# Minibinder mutations against a Curvibacter NTF2 family protein

The target is a nuclear transport factor 2 family protein from Curvibacter.

Target sequence: MSLCLQVQALGADMSMLQNCSTVLTLGTLTEQTRAVVQLYFELVQASEASAALSALLAPEMVWDVPHNSLVIPWSGPAQSREQVVDFIHQHRRRANPQCIVVNPVMAEGCHAMVTGELETRLIATGELMRVDFAFRFTVLAGQITHIKVYESTCPVPEPVQVPRRLLGRSVH

Starting binder: MIVTVDSTRRGSILDVTIRIESDNGKVKEYKARMKFKESASPKVRNLHAVVAALIVAFDGASYEFDNGRVDVEVIEEQ

Predicted complex (target, then binder):
């Protein structure tokens, strides 16, 4: 049996660089679902792990993301795992949303929900937006078969920012 | 099942032992050796080891990744 991939540590203490040990308890569908979805979120943050992310996605997965998503910006319907991975990692490289909160995975059987929030600045207008989001996952046989994203977006009122020049001195 | 993934880094090489204990108590052990660029973080290395273990645990098809190769040697020790 031959495997070709590169990986990142899953929640391990990275200061212990020579040895890592990970234990996964996969006795129930719920435990399997939680583990896969937790790993999904680790992999989306690691653009160097595109092949590993693709391996977690079923070949015929359903990608159900709003066309104008601020969580996963994309430019058209995805038709393949490779396109989905490209959209996910392109967002990571191109956009850098602020104040990202991803709450713990809520899993039951083959289904999971993950809620969170982020703030991002629209490039065209400079306006700061808050996005409350939820992901719905379906996991079968260790692979994600469905990803649905729900988003609620609103402008964030910004406090007045005092320029650095005014906070104590001007430097000429 | 319980999947244990132990990895040890030797320079650009990561040695991985994957131990799978089935619900009926049977244990299978797999070994893999992965090569990474020196710039790869420990997190990246371990994530690949964990994904490899999941693929093995679910009898997934082999897959390719674009900058590396893992040769898995099956050692069935109980």
């Amino acid at each position: 049996m031959s495997l070709c991939l590169q990986v990142q540590a899953l929640g391990a203490d990275m200061s212990m660089l020579q040895n890592c040990s990970t234990v996964l308890t996969l006795g129930t569908l719920t435990e399997q679902t939680r583990a896969v979805v937790q790993l999904y979120f680790e992999l989306v943050q690691a653009s160097e792990a595109s092949a590993a992310l693709s391996a977690l996605l079923a070949p015929e997965m359903v990608w159900d993301v709003p066309h104008n998503s601020l969580v996963i910006p994309w430019s058209g319907p995805a038709q393949s795992r490779e396109q989905v991975v490209d959209f996910i990692h392109q967002h990571r490289r191109r956009a850098n949303p602020q104040c990202i909160v991803v709450n713990p995975v809520m899993a039951e059987g083959c289904h999971a929900m993950v809620t969170g929030e982020l703030e991002t600045r629209l490039i065209a207008t400079g306006e700061l937006m808050r996005v409350d989001f939820a992901f719905r996952f379906t996991v079968l046989a260790g692979q994600i078969t469905h990803i649905k994203v729900y988003e609620s977006t609103c402008p964030v009122p910004e406090p007045v920012q005092v320029p650095r020049r005014l906070l104590g001195r001007s430097v000429h | 099942m319980i999947v244990t993934v132990d990895s040890t880094r030797r320079g650009s090489i990561l040695d991985v032992t994957i131990r799978i204990e089935s619900d009926n108590g049977k244990v299978k052990e797999y070994k893999a050796r992965m090569k990474f660029k020196e710039s790869a973080s420990p997190k990246v290395r371990n994530l690949h080891a964990v994904v490899a273990a999941l693929i093995v645990a679910f009898d997934g098809a082999s897959y390719e990744f674009d900058n590396g190769r893992v040769d898995v040697e099956v050692i069935e020790e109980q």

All structures and changes in binding described here come from a computational model's assessment of predicted interfaces, not from measurements.

## The first strand and the flanking sheet

The first candidate carries M1N and V72I. Binder M1, at the tip of the first strand, lies against target L26 and shares a backbone hydrogen bond with it, while V72 sits in a loop with no lasting target contact. Predicted binding is reduced, so the starting design remains the incumbent. The binder shifts, and N1 makes backbone bonds to target L26 and G27 but loses the side-chain packing. A polar amide may be a poor partner for leucine, though V72I could also contribute.

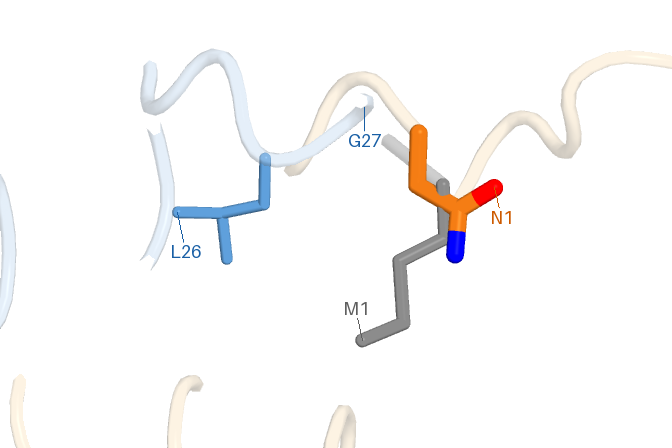
M1N near target L26 and G27, with the old side chain in gray, the new one in orange and target residues in blue. Only one of the repeated predictions is pictured each time, with dashes for its possible hydrogen bonds; the text follows the consensus of the predictions, so the two can differ.

E64H and F65Y alter the binder's fourth strand, where F65 rests on target A51 and E64 has no regular partner. Predicted binding is unchanged, and neither is kept. The binder resettles with both new residues off the target, while its R9 now leans on target Q18. The A51 contact seems dispensable or easily compensated.

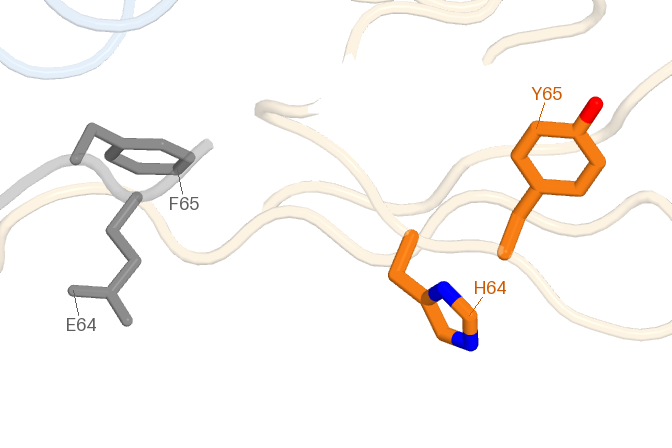
F65Y and E64H, with no target residue near enough to be drawn.

Next come I2V, V5N, K35L and F36V. In the binder's first strand, I2 grazes target V23 and L24, and V5 pairs through its backbone with target T22. K35 and F36 make no persistent contact. The predicted loss is large, and the model cannot place the binder reliably. Asparagine favors strands less than valine, and F36V removes bulk that may support the fold, but the four effects cannot be separated.

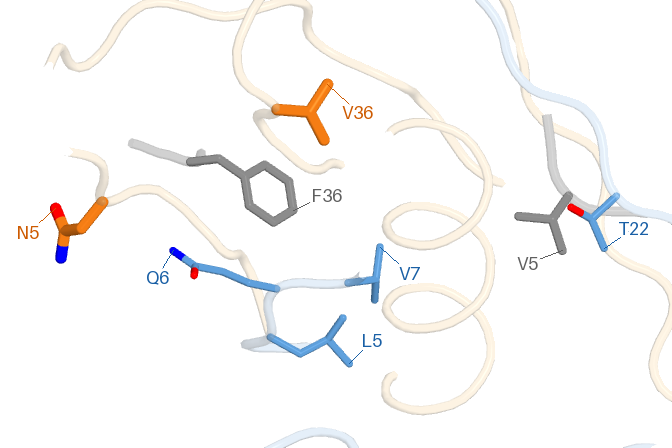
V5N and F36V with target L5, Q6, V7 and T22.

## The helix and its neighboring strands

R45A in the binder's helix is paired with E64M in its fourth strand. Neither original residue holds a target contact. Predicted binding stays level, and the incumbent stands. The binder moves, but neither replacement engages the target, which suggests that these two charges matter little to the interface.

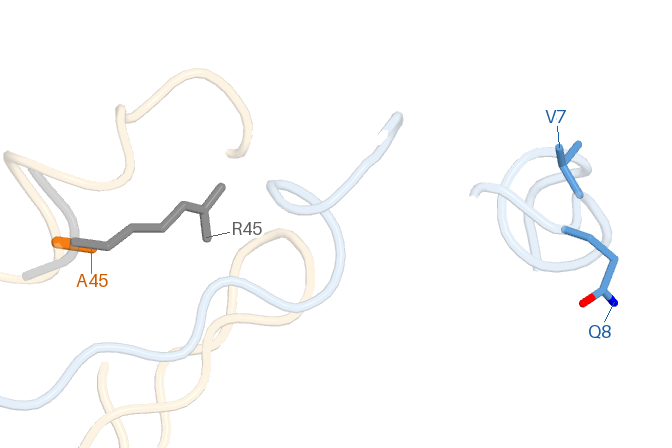
R45A with target V7 and Q8.

A49M and V50I enlarge adjacent residues in the binder's helix. A49 has no stable contact, whereas V50 nestles against target T22 and L39. A large predicted loss follows. I50 keeps both partners and M49 brushes T22, but the binder is displaced and its N46 loses target C20. A new hydrogen bond from binder R9 to target Q18 does not make up for it. The extra bulk may keep the helix from seating closely.

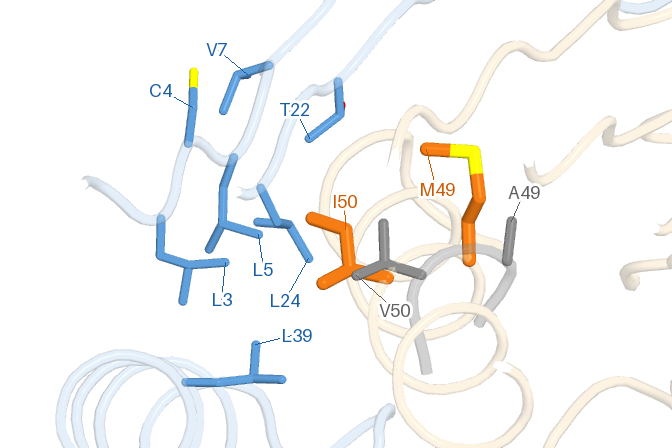
V50I and A49M with nearby target residues, including T22, L24 and L39.

The next candidate combines F36T, N46D, F58H and F65N. In the binder's helix, N46 touches target C20 and hydrogen-bonds to T22, while F58 lies among target L26, Q32, A141 and G142. Binder F65 meets target A51, and F36 has no regular partner. Predicted binding is sharply reduced, with no trustworthy placement. Making three phenylalanines polar plausibly weakens both fold and interface, and D46 adds a charge beside uncharged partners. No single cause is isolated.

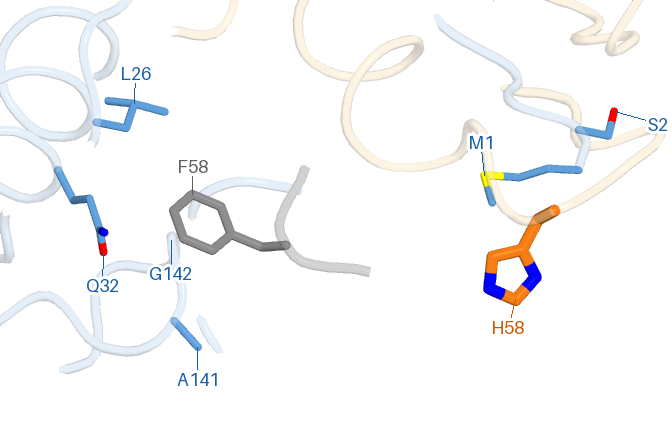
F58H with target L26, Q32, A141 and G142.

S7R and Y63E introduce charges into two binder strands. S7 makes a backbone hydrogen bond with target C20, and Y63 covers target A55. The result is a large predicted loss, again without a dependable model of the complex. Arginine may crowd the strand pairing, or glutamate may be unsuited to a small nonpolar patch.

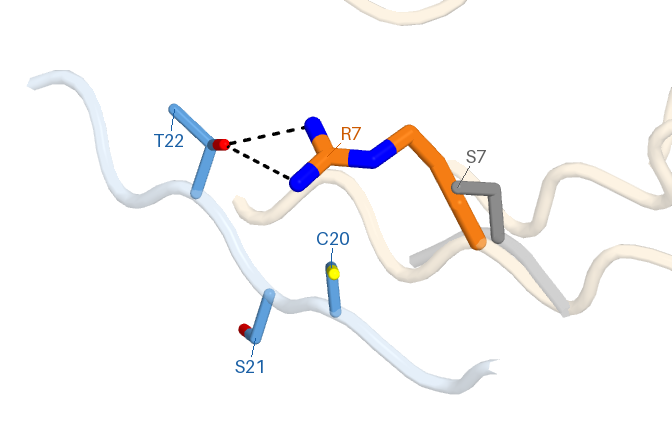
S7R with target C20, S21 and T22.

R9M, K43R, H48S and I55Q arrive together. Binder R9 pairs through its backbone with target Q18. Along the binder's helix, K43 skims target E42, H48 presses against target A49 and A52, and I55 just reaches target A55. Predicted binding is improved, and this candidate becomes the incumbent with all four mutations.

M9 keeps the backbone bond and adds a hydrophobic contact with target L17, while R43 forms a salt bridge with target E42. S48 and Q55 touch the target only lightly. As the binder adjusts, its V51 trades target A52 for A55. The salt bridge and the leucine contact are plausible sources of the gain, though the smaller S48 could also help the helix settle.

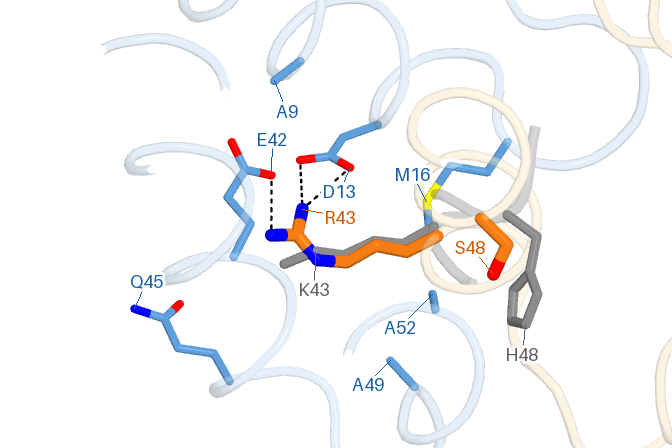
K43R and H48S with nearby target residues, including E42, A49 and A52.

R43D is tried with A61L. Binder R43 holds the salt bridge to target E42, and A61 is a loop residue with no consistent contact. Predicted binding is greatly reduced, and the binder's position becomes uncertain. Aspartate would face a like charge at E42, making repulsion a likely reason, although the larger L61 might also disturb the loop.

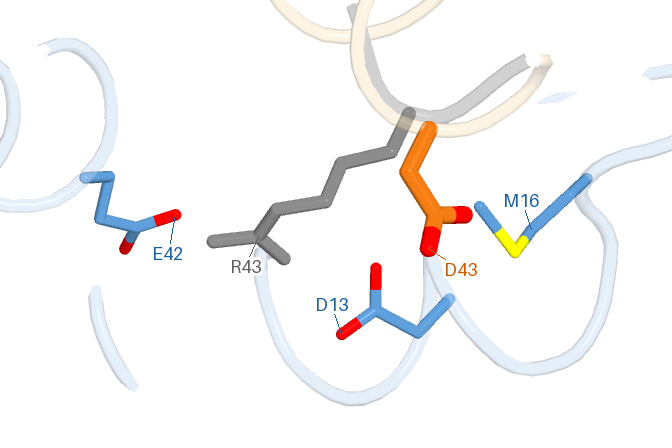
R43D with target D13, M16 and E42.

## The paired strand and the binder's tip

V3Y and V5T change two valines in the binder's first strand whose backbones pair with target L24 and T22, respectively. This brings a large predicted loss. Both bonds survive, and Y3 lies against target L24 and L26. In the rearranged complex, binder F36 and V51 reach target A51 and L56, and binder K37 forms a salt bridge with target D86. However, binder M1 loses its backbone bond to target L26, and V50 leaves target T22. The bulky ring may pry the original interface apart at a cost that the new contacts cannot repay.

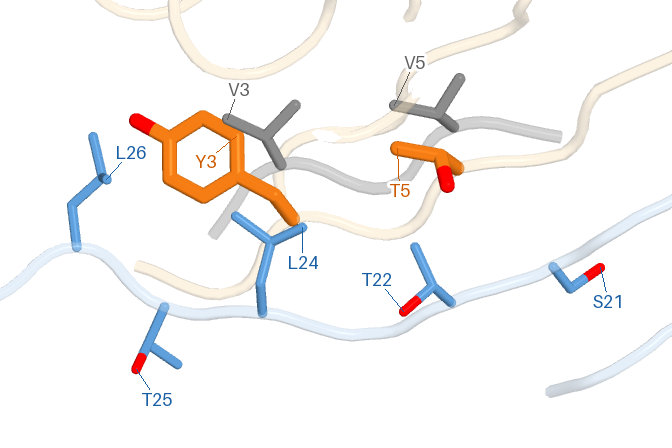
V3Y and V5T with target S21, T22, L24, T25 and L26.

Another candidate brings together S7N, S39A, G68N and R69G. Binder S7 pairs with the backbone of target C20, loop residue S39 brushes target E48, and G68 and R69 in the fifth strand have no lasting partners. Predicted binding is reduced, and all four are dropped. N7 retains the backbone bond, A39 loses the light contact, and N68 and G69 stay off the target. Binder V51 gains target A52, while Q55 and Y63 engage target A55. These contacts do not explain the loss, which may reflect less favorable strand residues.

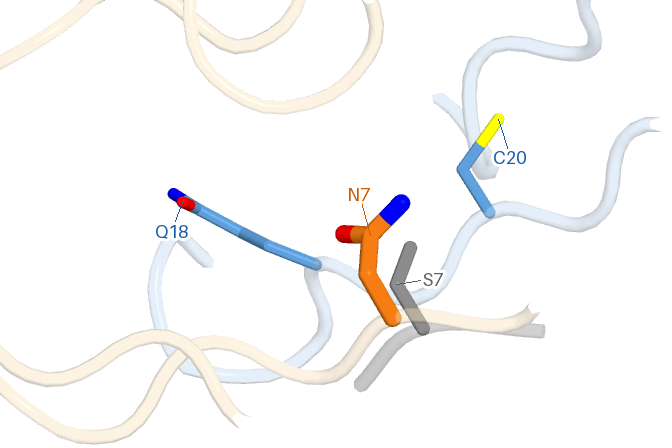
S7N with target Q18 and C20.

M1I is combined with V44H. Binder M1 shares a backbone bond with target L26, and V44 in the helix sits against target E48 and A49. The predicted loss is large. The binder shifts, yet I1 keeps the bond and adds packing with L26, and H44 retains both partners. The contacts offer no clear explanation.

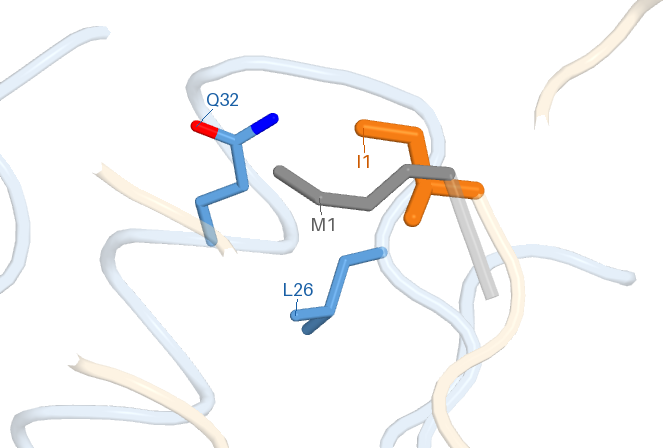
M1I beside target L26 and Q32.

M1I is also tried with Q55M. Binder M1 has its backbone bond to target L26, and Q55 grazes target A55. Predicted binding is strongly reduced. I1 again lies against L26, M55 makes only glancing contacts with target A55, L56, G142 and Q143, and binder V51 loses target A55 as the complex shifts. Two losses sharing M1I cast suspicion on a branched residue at the tip, but it is never tested alone.

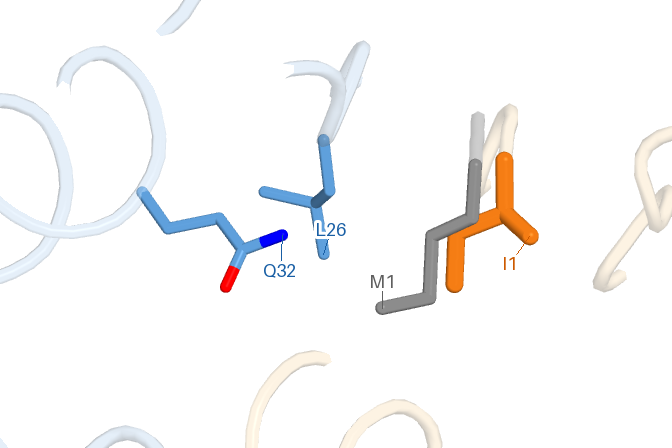
M1I with target L26 and Q32 drawn alongside.

## Around target C20, E42 and A51

S7T and N46H approach target C20 from two sides, binder S7 through a backbone bond and N46 through side-chain contact from the helix. There is a predicted gain, and both mutations enter the incumbent. T7 preserves the bond, while H46 lies across target C20 and S21 and hydrogen-bonds to target T22. Histidine offers a flat surface along with a polar nitrogen, and threonine favors strands, so either or both may help.

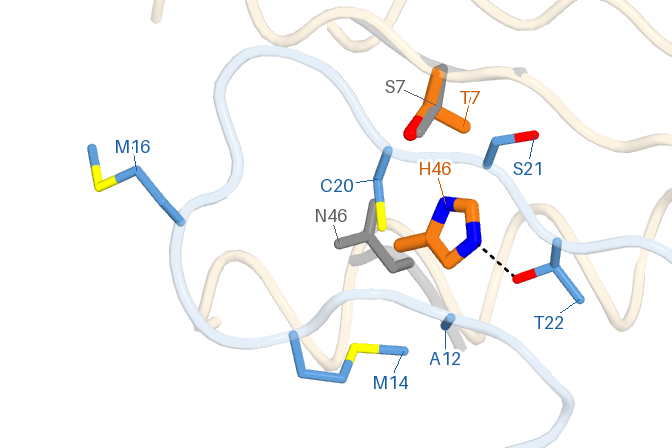
N46H and S7T with nearby target residues, including C20, S21 and T22.

R43K and D66E each preserve a charge. Binder R43 now rests on target M14 as well as bridging to target E42, and loop residue D66 touches target A51. Predicted binding is unchanged, so the incumbent stays. K43 keeps both interactions, while E66 only skims A51. In this setting, a long, positive side chain seems to matter more than arginine itself.

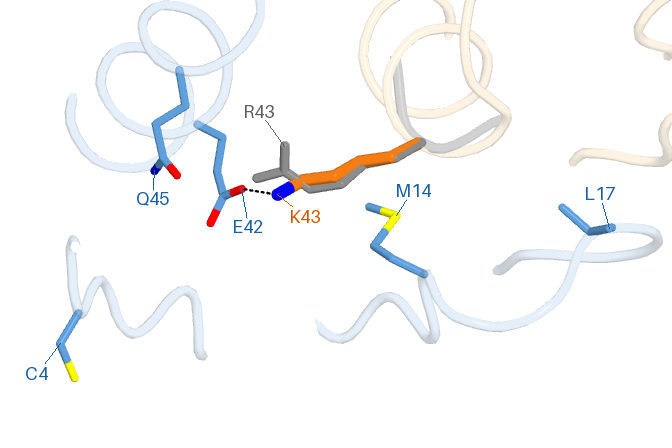
R43K with nearby target residues, including M14 and E42.

F65M comes with G68D. Binder F65 now lies against target A52, and G68 has no regular contact. There is no appreciable change in predicted binding, and neither is adopted. Neither M65 nor D68 holds on to the target, again suggesting that the contact at position 65 is peripheral.

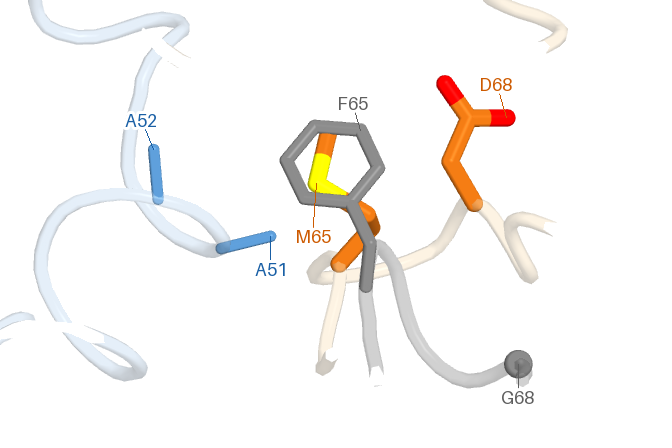
F65M and G68D with target A51 and A52.

## The complex as a whole

The best design carries S7T, R9M, K43R, N46H, H48S and I55Q. Its predicted binding is greatly improved over the start, and its interface is modelled with confidence.

Final binder: MIVTVDTTMRGSILDVTIRIESDNGKVKEYKARMKFKESASPRVRHLSAVVAALQVAFDGASYEFDNGRVDVEVIEEQ

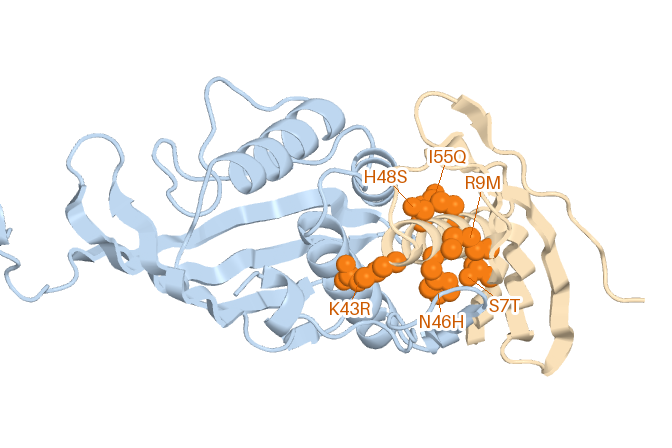
The final complex, with the target in pale blue, the binder in pale orange and side chains that differ from the start as orange spheres.

The predictions favor a binder that pairs one strand with the target's and lays a helix alongside. Binder M1, V3, V5, T7 and M9 make backbone bonds to target L26, L24, T22, C20 and Q18, respectively, while binder D6 and T8 hydrogen-bond to target S21 and N19. Compact, strand-forming residues appear best at positions 3, 5 and 7, with methionine at either end.

On the binder's helix, the predictions favor a long, positive residue at 43 facing target E42, and histidine at 46 against target C20 to T22. Nonpolar L47, V50, V51 and L54 cover target L43, T22, L39, A55 and L24. Binder F58 meets target Q32, A141 and G142, and Y63 covers target A55. Binder positions 45 and 64 to 66 look more tolerant.

Because every candidate carries several mutations, the cautions are inferences. The predictions argue against a negative charge at binder position 43, extra bulk at 3, 49 or 50, replacing M1, and making F58 or Y63 more polar. They also suggest that added contacts are worth little when they come at the expense of the strand pairing or the seating of the helix.